Side-chain changes in a nanobody designed against a ribonuclease P protein

The target was the ribonuclease P protein component from the Parcubacteria group.

Target sequence: MLNAINRLTKKRDIQAVFKKGRWQDAPFLTIKFLLSQGHASRFCFSISNKVSKLAIKRNLIKRRLRHAIRELLPQIKIGYDVVAIVKPEIIKASYQEIEQALEQALRQAGLLSC

Starting nanobody, numbered sequentially along the chain: QVQLQESGGGLVQPGGSLRLSCAASGSILGFRLTGWYRQPPGKQREWVATIYTSGSIYYADSVKGRFAISRDNAKNTVYLQMNDLKPEDTAVYYCNALRSLSSSWGQGTQVTVSS

Structure prediction before any mutation:
């Protein structure tokens, strides 16, 4: 599970990412990101009914994304607010493909240290 | 560390086609994914297409239906077939590969679409 310090939850903060943030397109998802004043980077996953109408599937996708972020966290730069907007194609993807797409999106956005 | 070299760029008229090649110095069987990116003049680099080890393929919305990514494992080469080219496709095109420990980039190839 993703620790509370790494969760982006406040509506005002999420709206700021959409209004002011940069974006990076990728397979399965688009990330929007904004440099914040905090020490920890925070993540929000946006998964709509267009991706799946089944809550059990949407929850599985959220768990896979949170697990992938947790494994990448040592490499992720501090101070960013990140919203991952999930695309319908993710339904057909393996966990490995999801994790690799997220890693490359963060790397391309300049959010990884190495 | 694997080296990547792009080729096949050039000047082409709108509606034309080009095929880009990304040659690897070693086996591409170890790549988790390979992708194409492009940097238009004065803009940041943007994602174009990705092919995974599994063979799964994905495209940016702006190129769907016009571009096709493929690979030839025997030649250690990944291709980008670009059809129906438009002036907004003008960019330096880069290939990128993700391995278990690292990501590698080529030096880029220029594509110019101009009448």
């Amino acid at each position: 599970m993703l620790n509370a310090i790494n969760r982006l939850t406040k509506k005002r903060d999420i709206q700021a990412v959409f209004k002011k943030g940069r974006w990076q397109d990728a397979p399965f998802l688009t990330i929007k990101f904004l440099l914040s004043q905090g020490h920890a980077s925070r993540f929000c996953f946006s998964i709509s009914n267009k991706v799946s109408k089944l809550a059990i599937k949407r929850n599985l996708i959220k768990r896979r994304l949170r697990h992938a972020i947790r494994e990448l966290l040592p490499q992720i730069k501090i101070g960013y607010d990140v919203v991952a907007i999930v695309k319908p194609e993710i339904i057909k993807a393996s966990y490995q493909e999801i994790e690799q797409a997220l890693e490359q999106a963060l790397r391309q956005a300049g959010l990884l240290s190495c | 560390q694997v080296q990547l070299q792009e080729s096949g760029g050039g000047l082409v008229q709108p509606g034309g086609s080009l095929r880009l090649s990304c040659a690897a110095s070693g086996s591409i069987l170890g790549f988790r994914l390979t992708g194409w990116y492009r940097q238009p003049p004065g803009k940041q680099r943007e994602w174009v297409a990705t092919i995974y080890t599994s063979g799964s393929i994905y495209y940016a919305d702006s190129v769907k239906g016009r571009f096709a990514i493929s690979r030839d494992n025997a030649k250690n080469t990944v291709y980008l077939q670009m059809n129906d080219l438009k002036p907004e496709d003008t960019a330096v095109y880069y290939c990128n590969a993700l391995r278990s420990l690292s990501s590698s980039w080529g030096q880029g190839t220029q594509v110019t679409v101009s009448s």

All structures and binding effects described here were predicted by computation, and experiments might show otherwise.

The first step was S56Y+Y58R in the nanobody's CDR2, where S56 hydrogen-bonded to target E97 and Y58 packed against target P27, F28 and E89. The result was a large predicted loss. No reliable binding pose emerged, and the effects of the two changes could not be separated.

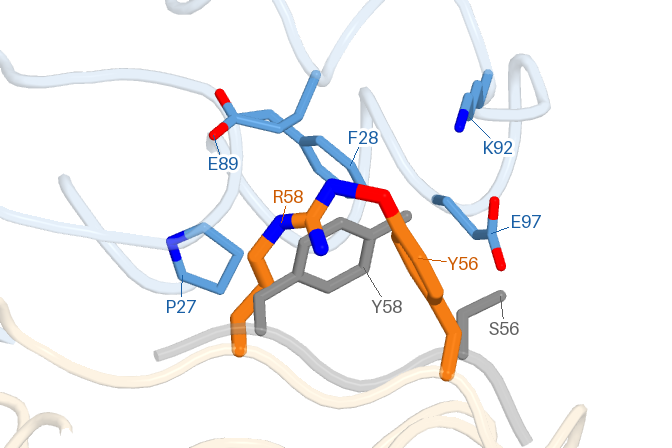
S56Y+Y58R near target P27, F28, E89, K92 and E97, with old side chains gray, new ones orange and target residues blue. Only one of the repeated predictions is pictured each time, with dashes for its possible hydrogen bonds; the text goes by what most predictions agree on, which may be fewer bonds.

Y52G+N96L altered CDR2 and CDR3. Y52 lay against target F28 and E97 and hydrogen-bonded to the E97 backbone, while N96 hydrogen-bonded to target Q104. The pair was predicted to destabilize the complex severely. The pose was uncertain, perhaps because glycine offers no ring for packing and leucine no polar group.

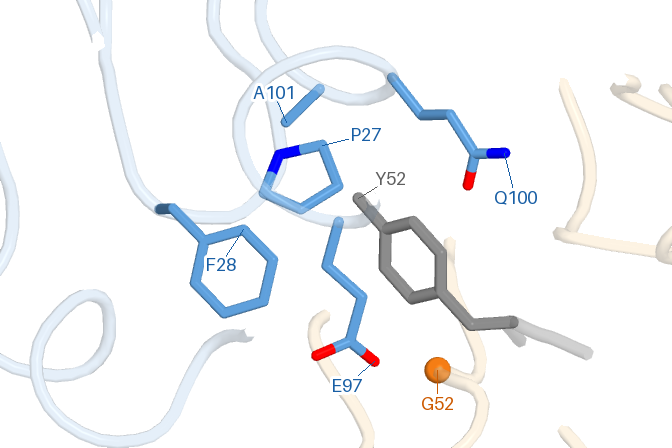
Y52G beside target P27, F28, E97, Q100 and A101.

R32L+Y58G replaced the Y58 ring together with a CDR1 arginine that formed salt bridges with target E99 and E103 and packed on Q100. This variant was expected to be a much weaker binder. It could not be placed reliably, and either change might have been responsible.

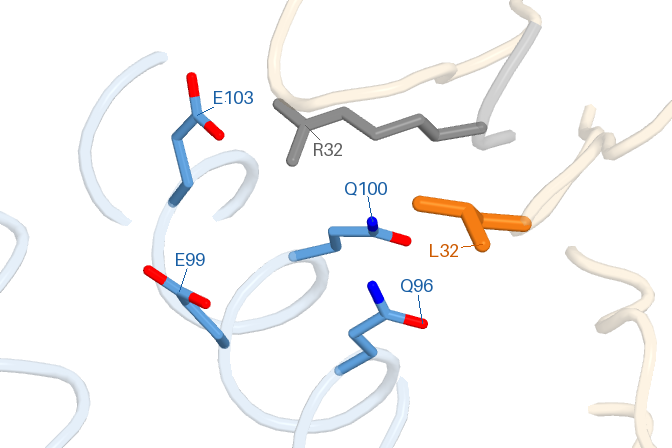
R32L beside target Q96, E99, Q100 and E103.

R32Y changed that salt-bridging arginine alone and was predicted to be neutral, so the starting design remained the incumbent, the best so far. Y32 kept the packing on target Q100, and the hydrogen bond to target Q104 passed from nanobody N96 to T50. The salt bridges therefore appeared dispensable.

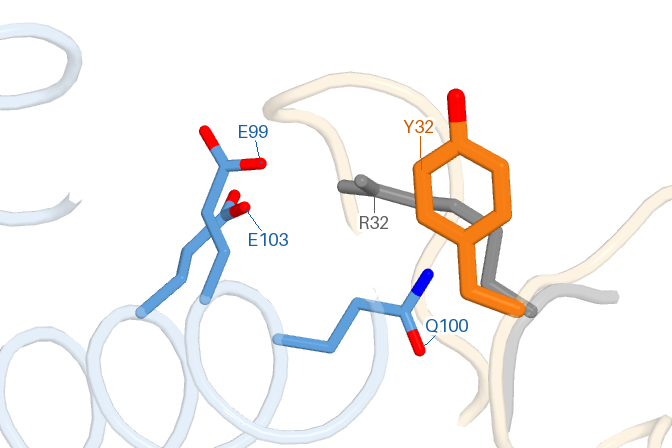
R32Y beside target E99, Q100 and E103.

Y58I put a branched aliphatic side chain in place of the ring covering target P27, F28 and E89. A large predicted loss followed. No dependable pose was found, though the shorter isoleucine may have been unable to span this patch.

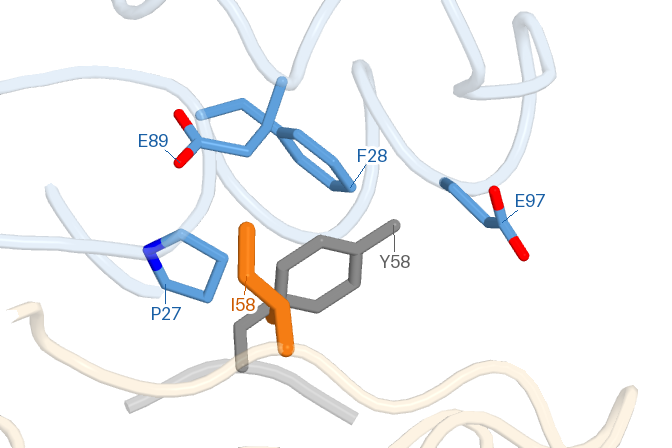
Y58I beside target P27, F28, E89 and E97.

N96H exchanged the amide that hydrogen-bonded to target Q104 for an imidazole, and was predicted to be deleterious. H96 only grazed Q104, although nanobody Y37 and T50 gained contacts with it. The ring probably fitted this polar site less well than asparagine.

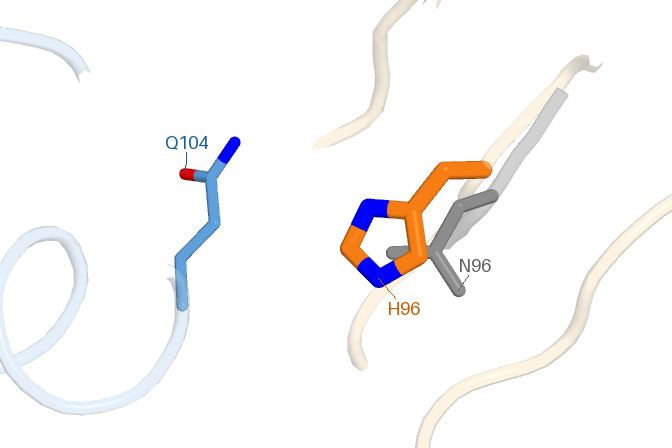
N96H beside target Q104.

S56R lengthened the small residue that hydrogen-bonded to target E97. It was predicted to destabilize the complex. R56 nevertheless formed a salt bridge with E97 and packed on target K92, so the cost may have come from confining a flexible, positive side chain beside a lysine.

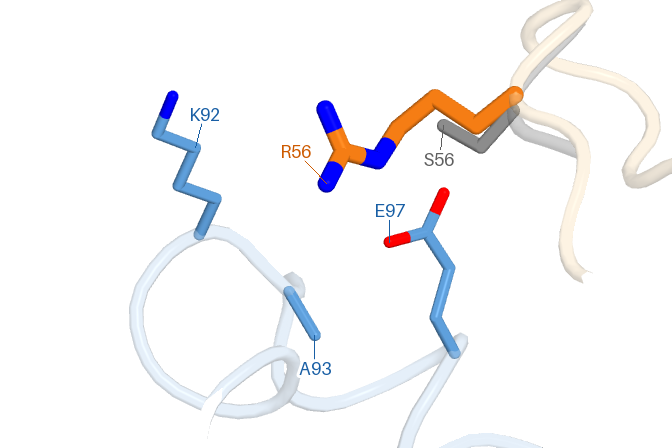
S56R beside target K92, A93 and E97.

S102G removed a CDR3 side chain that had no steady contact with the target. It gave a predicted gain and became the incumbent. G102 brushed target R107, while nanobody L33 lost its packing on target Q104. These contacts hardly explained the gain, which may have reflected the backbone freedom of glycine.

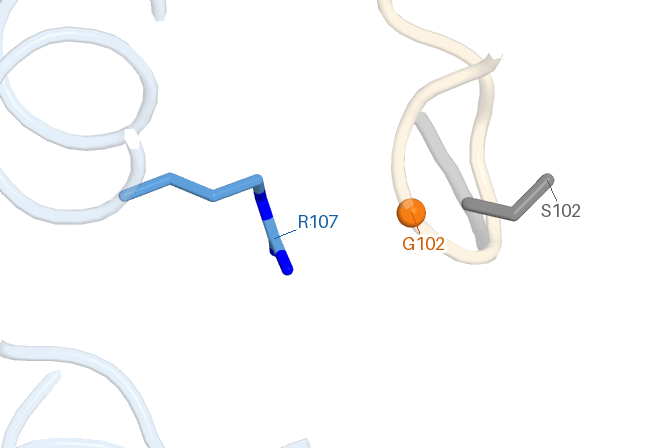
S102G beside target R107.

S54N+G102N put asparagine at a CDR2 serine hydrogen-bonded to target E97 and at the glycine near target R107. The variant was expected to be a far weaker binder. N54 kept the hydrogen bond, N102 made no steady contact, and nanobody L33 regained target Q104. Lost loop flexibility was a possible cause, but neither change was isolated.

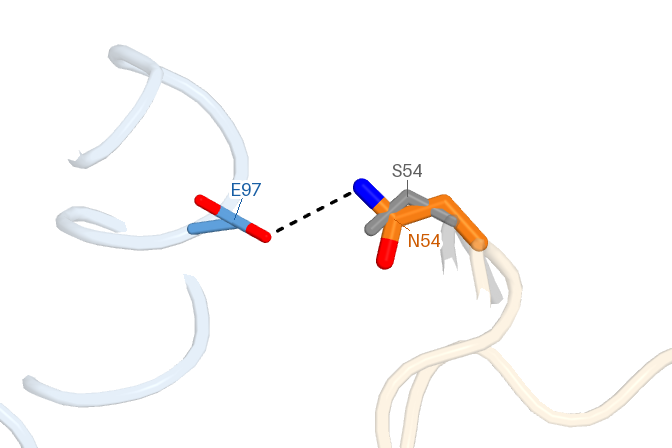
S54N beside target E97.

S56G+L98S shortened both the serine bonded to target E97 and a CDR3 leucine packed on target Q100. The outcome was a predicted loss. G56 scarcely reached E97, S98 had no steady partner, and nanobody N96 lost its bond to target Q104. New contacts from nanobody Y37 to Q104 and Y52 to Q100 apparently did not compensate.

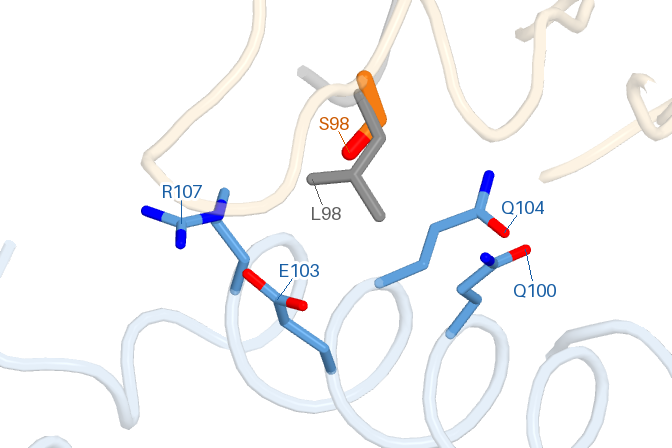
L98S beside target Q100, E103, Q104 and R107.

Y52T+N96D replaced the ring on target F28 and E97 and the amide bonded to target Q104. Together they were predicted to be strongly deleterious. With no reliable pose, reduced packing and a new negative charge facing an acidic surface were both plausible causes.

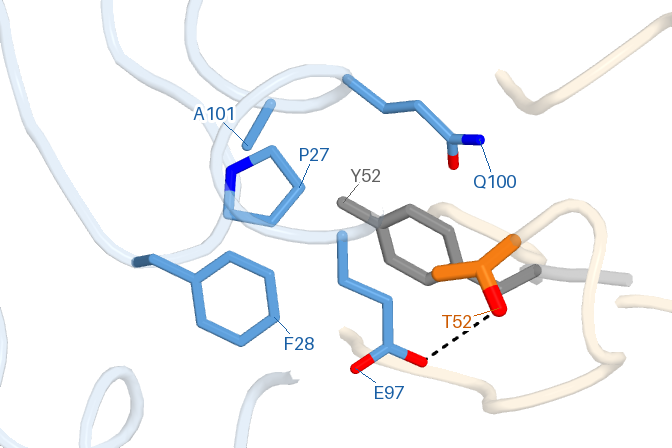
Y52T beside target P27, F28, E97, Q100 and A101.

Y52S+S103D changed the same ring along with a CDR3 serine that lightly touched target Q104 and R107. This brought a large predicted loss. The pose was again uncertain, as in both earlier pairs with a small residue at position 52, which suggested a need for the ring without proving it.

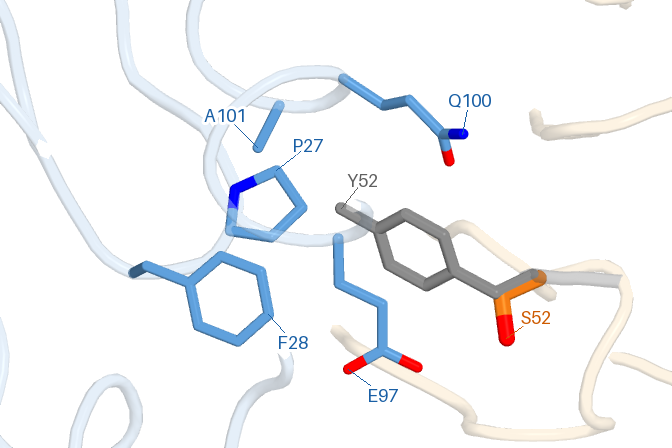
Y52S, laid onto the earlier design's pose, beside target P27, F28, E97, Q100 and A101.

Y52W+Y58F kept aromatic rings at both CDR2 tyrosines, which between them covered target P27, F28, E89 and E97. The pair was predicted to destabilize the complex greatly. W52 spread onto target P27, Q100 and A101 and hydrogen-bonded to Q104, while F58 lost E89. Despite other new contacts, nanobody R32 and L33 left target Q100 and S54 lost its bond to E97. The bulky indole may have displaced its neighbors, although Y58F could also have contributed.

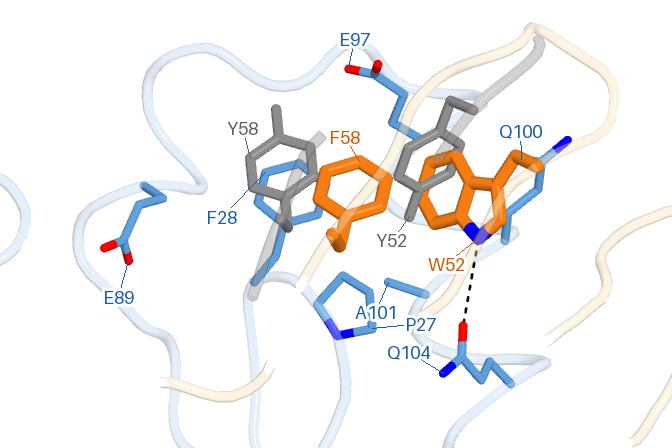
Y52W+Y58F beside target P27, F28, E89, E97, Q100, A101 and Q104.

Y52F removed only the hydroxyl from the residue that packed on target F28 and E97 and bonded to the E97 backbone. It was predicted to be beneficial and was carried forward with S102G. F52 lost the hydrogen bond but kept the packing and added target P27. This largely nonpolar patch seemed to favor a plain ring over one with a polar tip.

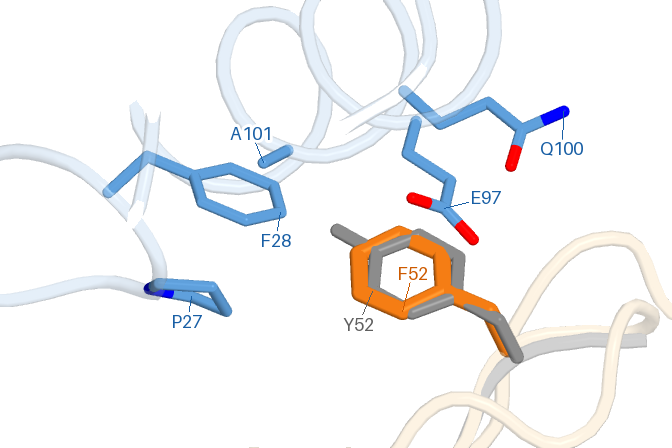
Y52F beside target P27, F28, E97, Q100 and A101.

L98T made the leucine resting on target Q100 and E103 smaller and more polar. The variant was expected to be a weaker binder. T98 lost that packing, and both it and nanobody Y37 gained hydrogen bonds to target Q104. In keeping with the earlier serine variant, nonpolar coverage of this helix appeared to matter more than added hydrogen bonds.

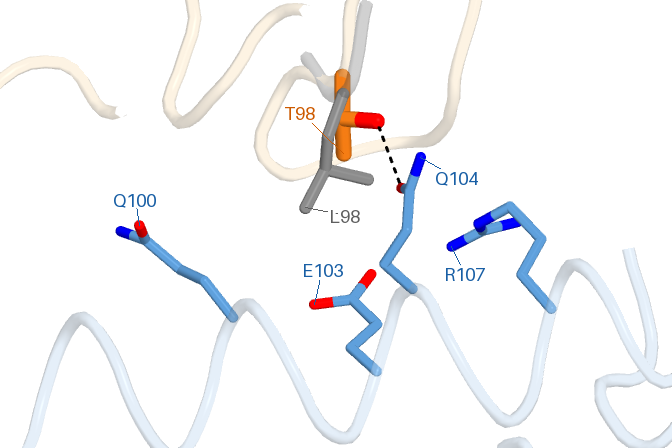
L98T beside target Q100, E103, Q104 and R107.

Y58R, now on its own, replaced the tyrosine against target P27, F28 and E89. It was predicted to be neutral and was not retained. R58 still packed on P27 and F28, so a long side chain with a flat end could apparently substitute for the ring. This pointed toward S56Y in the first step's predicted loss, although the background had since changed.

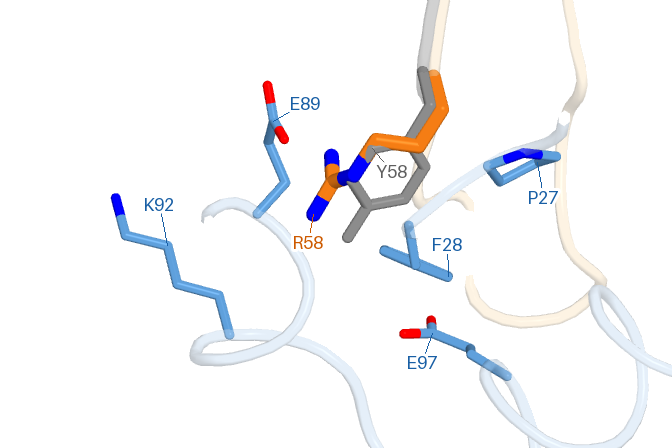
Y58R beside target P27, F28, E89, K92 and E97.

R32K+R99Y altered the arginine contacting target E99, Q100 and E103, and a CDR3 arginine with no steady target contact. The pair was predicted to stabilize the complex and became the incumbent. K32 kept Q100 and the E103 salt bridge, while Y99 made no steady contact. In the framework, Y37 gained hydrogen bonds to target Q104 and Q108, and Q44 packed on target W23. Nanobody F52 and Y58 lost target P27, and S54 lost its bond to E97. A small shift in pose may have been responsible, but neither change could be credited alone.

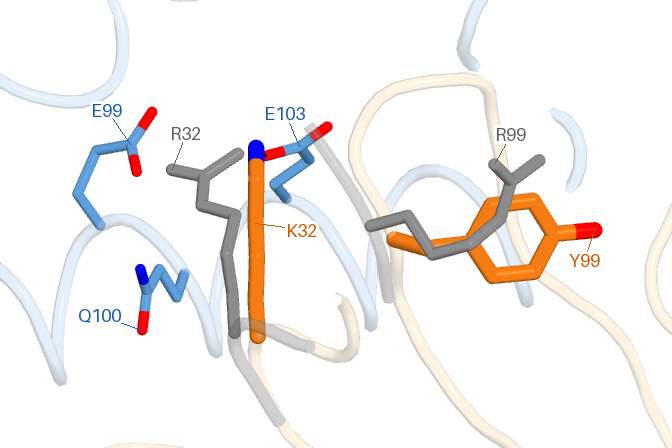
R32K+R99Y with target E99, Q100 and E103.

The best design overall carried R32K+Y52F+R99Y+S102G. It had a confidently modelled interface and was expected to be a much stronger binder than the start.

Final sequence: QVQLQESGGGLVQPGGSLRLSCAASGSILGFKLTGWYRQPPGKQREWVATIFTSGSIYYADSVKGRFAISRDNAKNTVYLQMNDLKPEDTAVYYCNALYSLGSSWGQGTQVTVSS

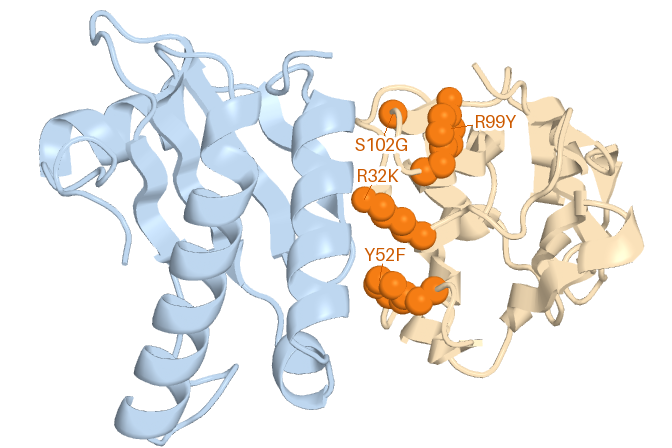
The final complex, with the target pale blue, the nanobody pale orange and side chains that differ from the start as orange spheres.

Overall, the predictions favored covering two parts of this target. At the patch from target D25 to F28 and nearby E97, the nanobody relied on W47 and CDR2, with phenylalanine preferred at 52, tyrosine or arginine at 58, and a small hydrogen-bonding serine at 56. Along the target helix from Q100 to Q108, they favored leucine at nanobody position 98 and asparagine at 96, supported by L33, Y37 and W105. Position 32 accepted several large side chains that packed on target Q100, with or without a charge, and glycine was preferred at 102. The predictions argued against isoleucine at 58, arginine at 56, histidine at 96 and small polar residues at 98, and, on the weaker evidence of paired changes, against shrinking or enlarging the ring at 52.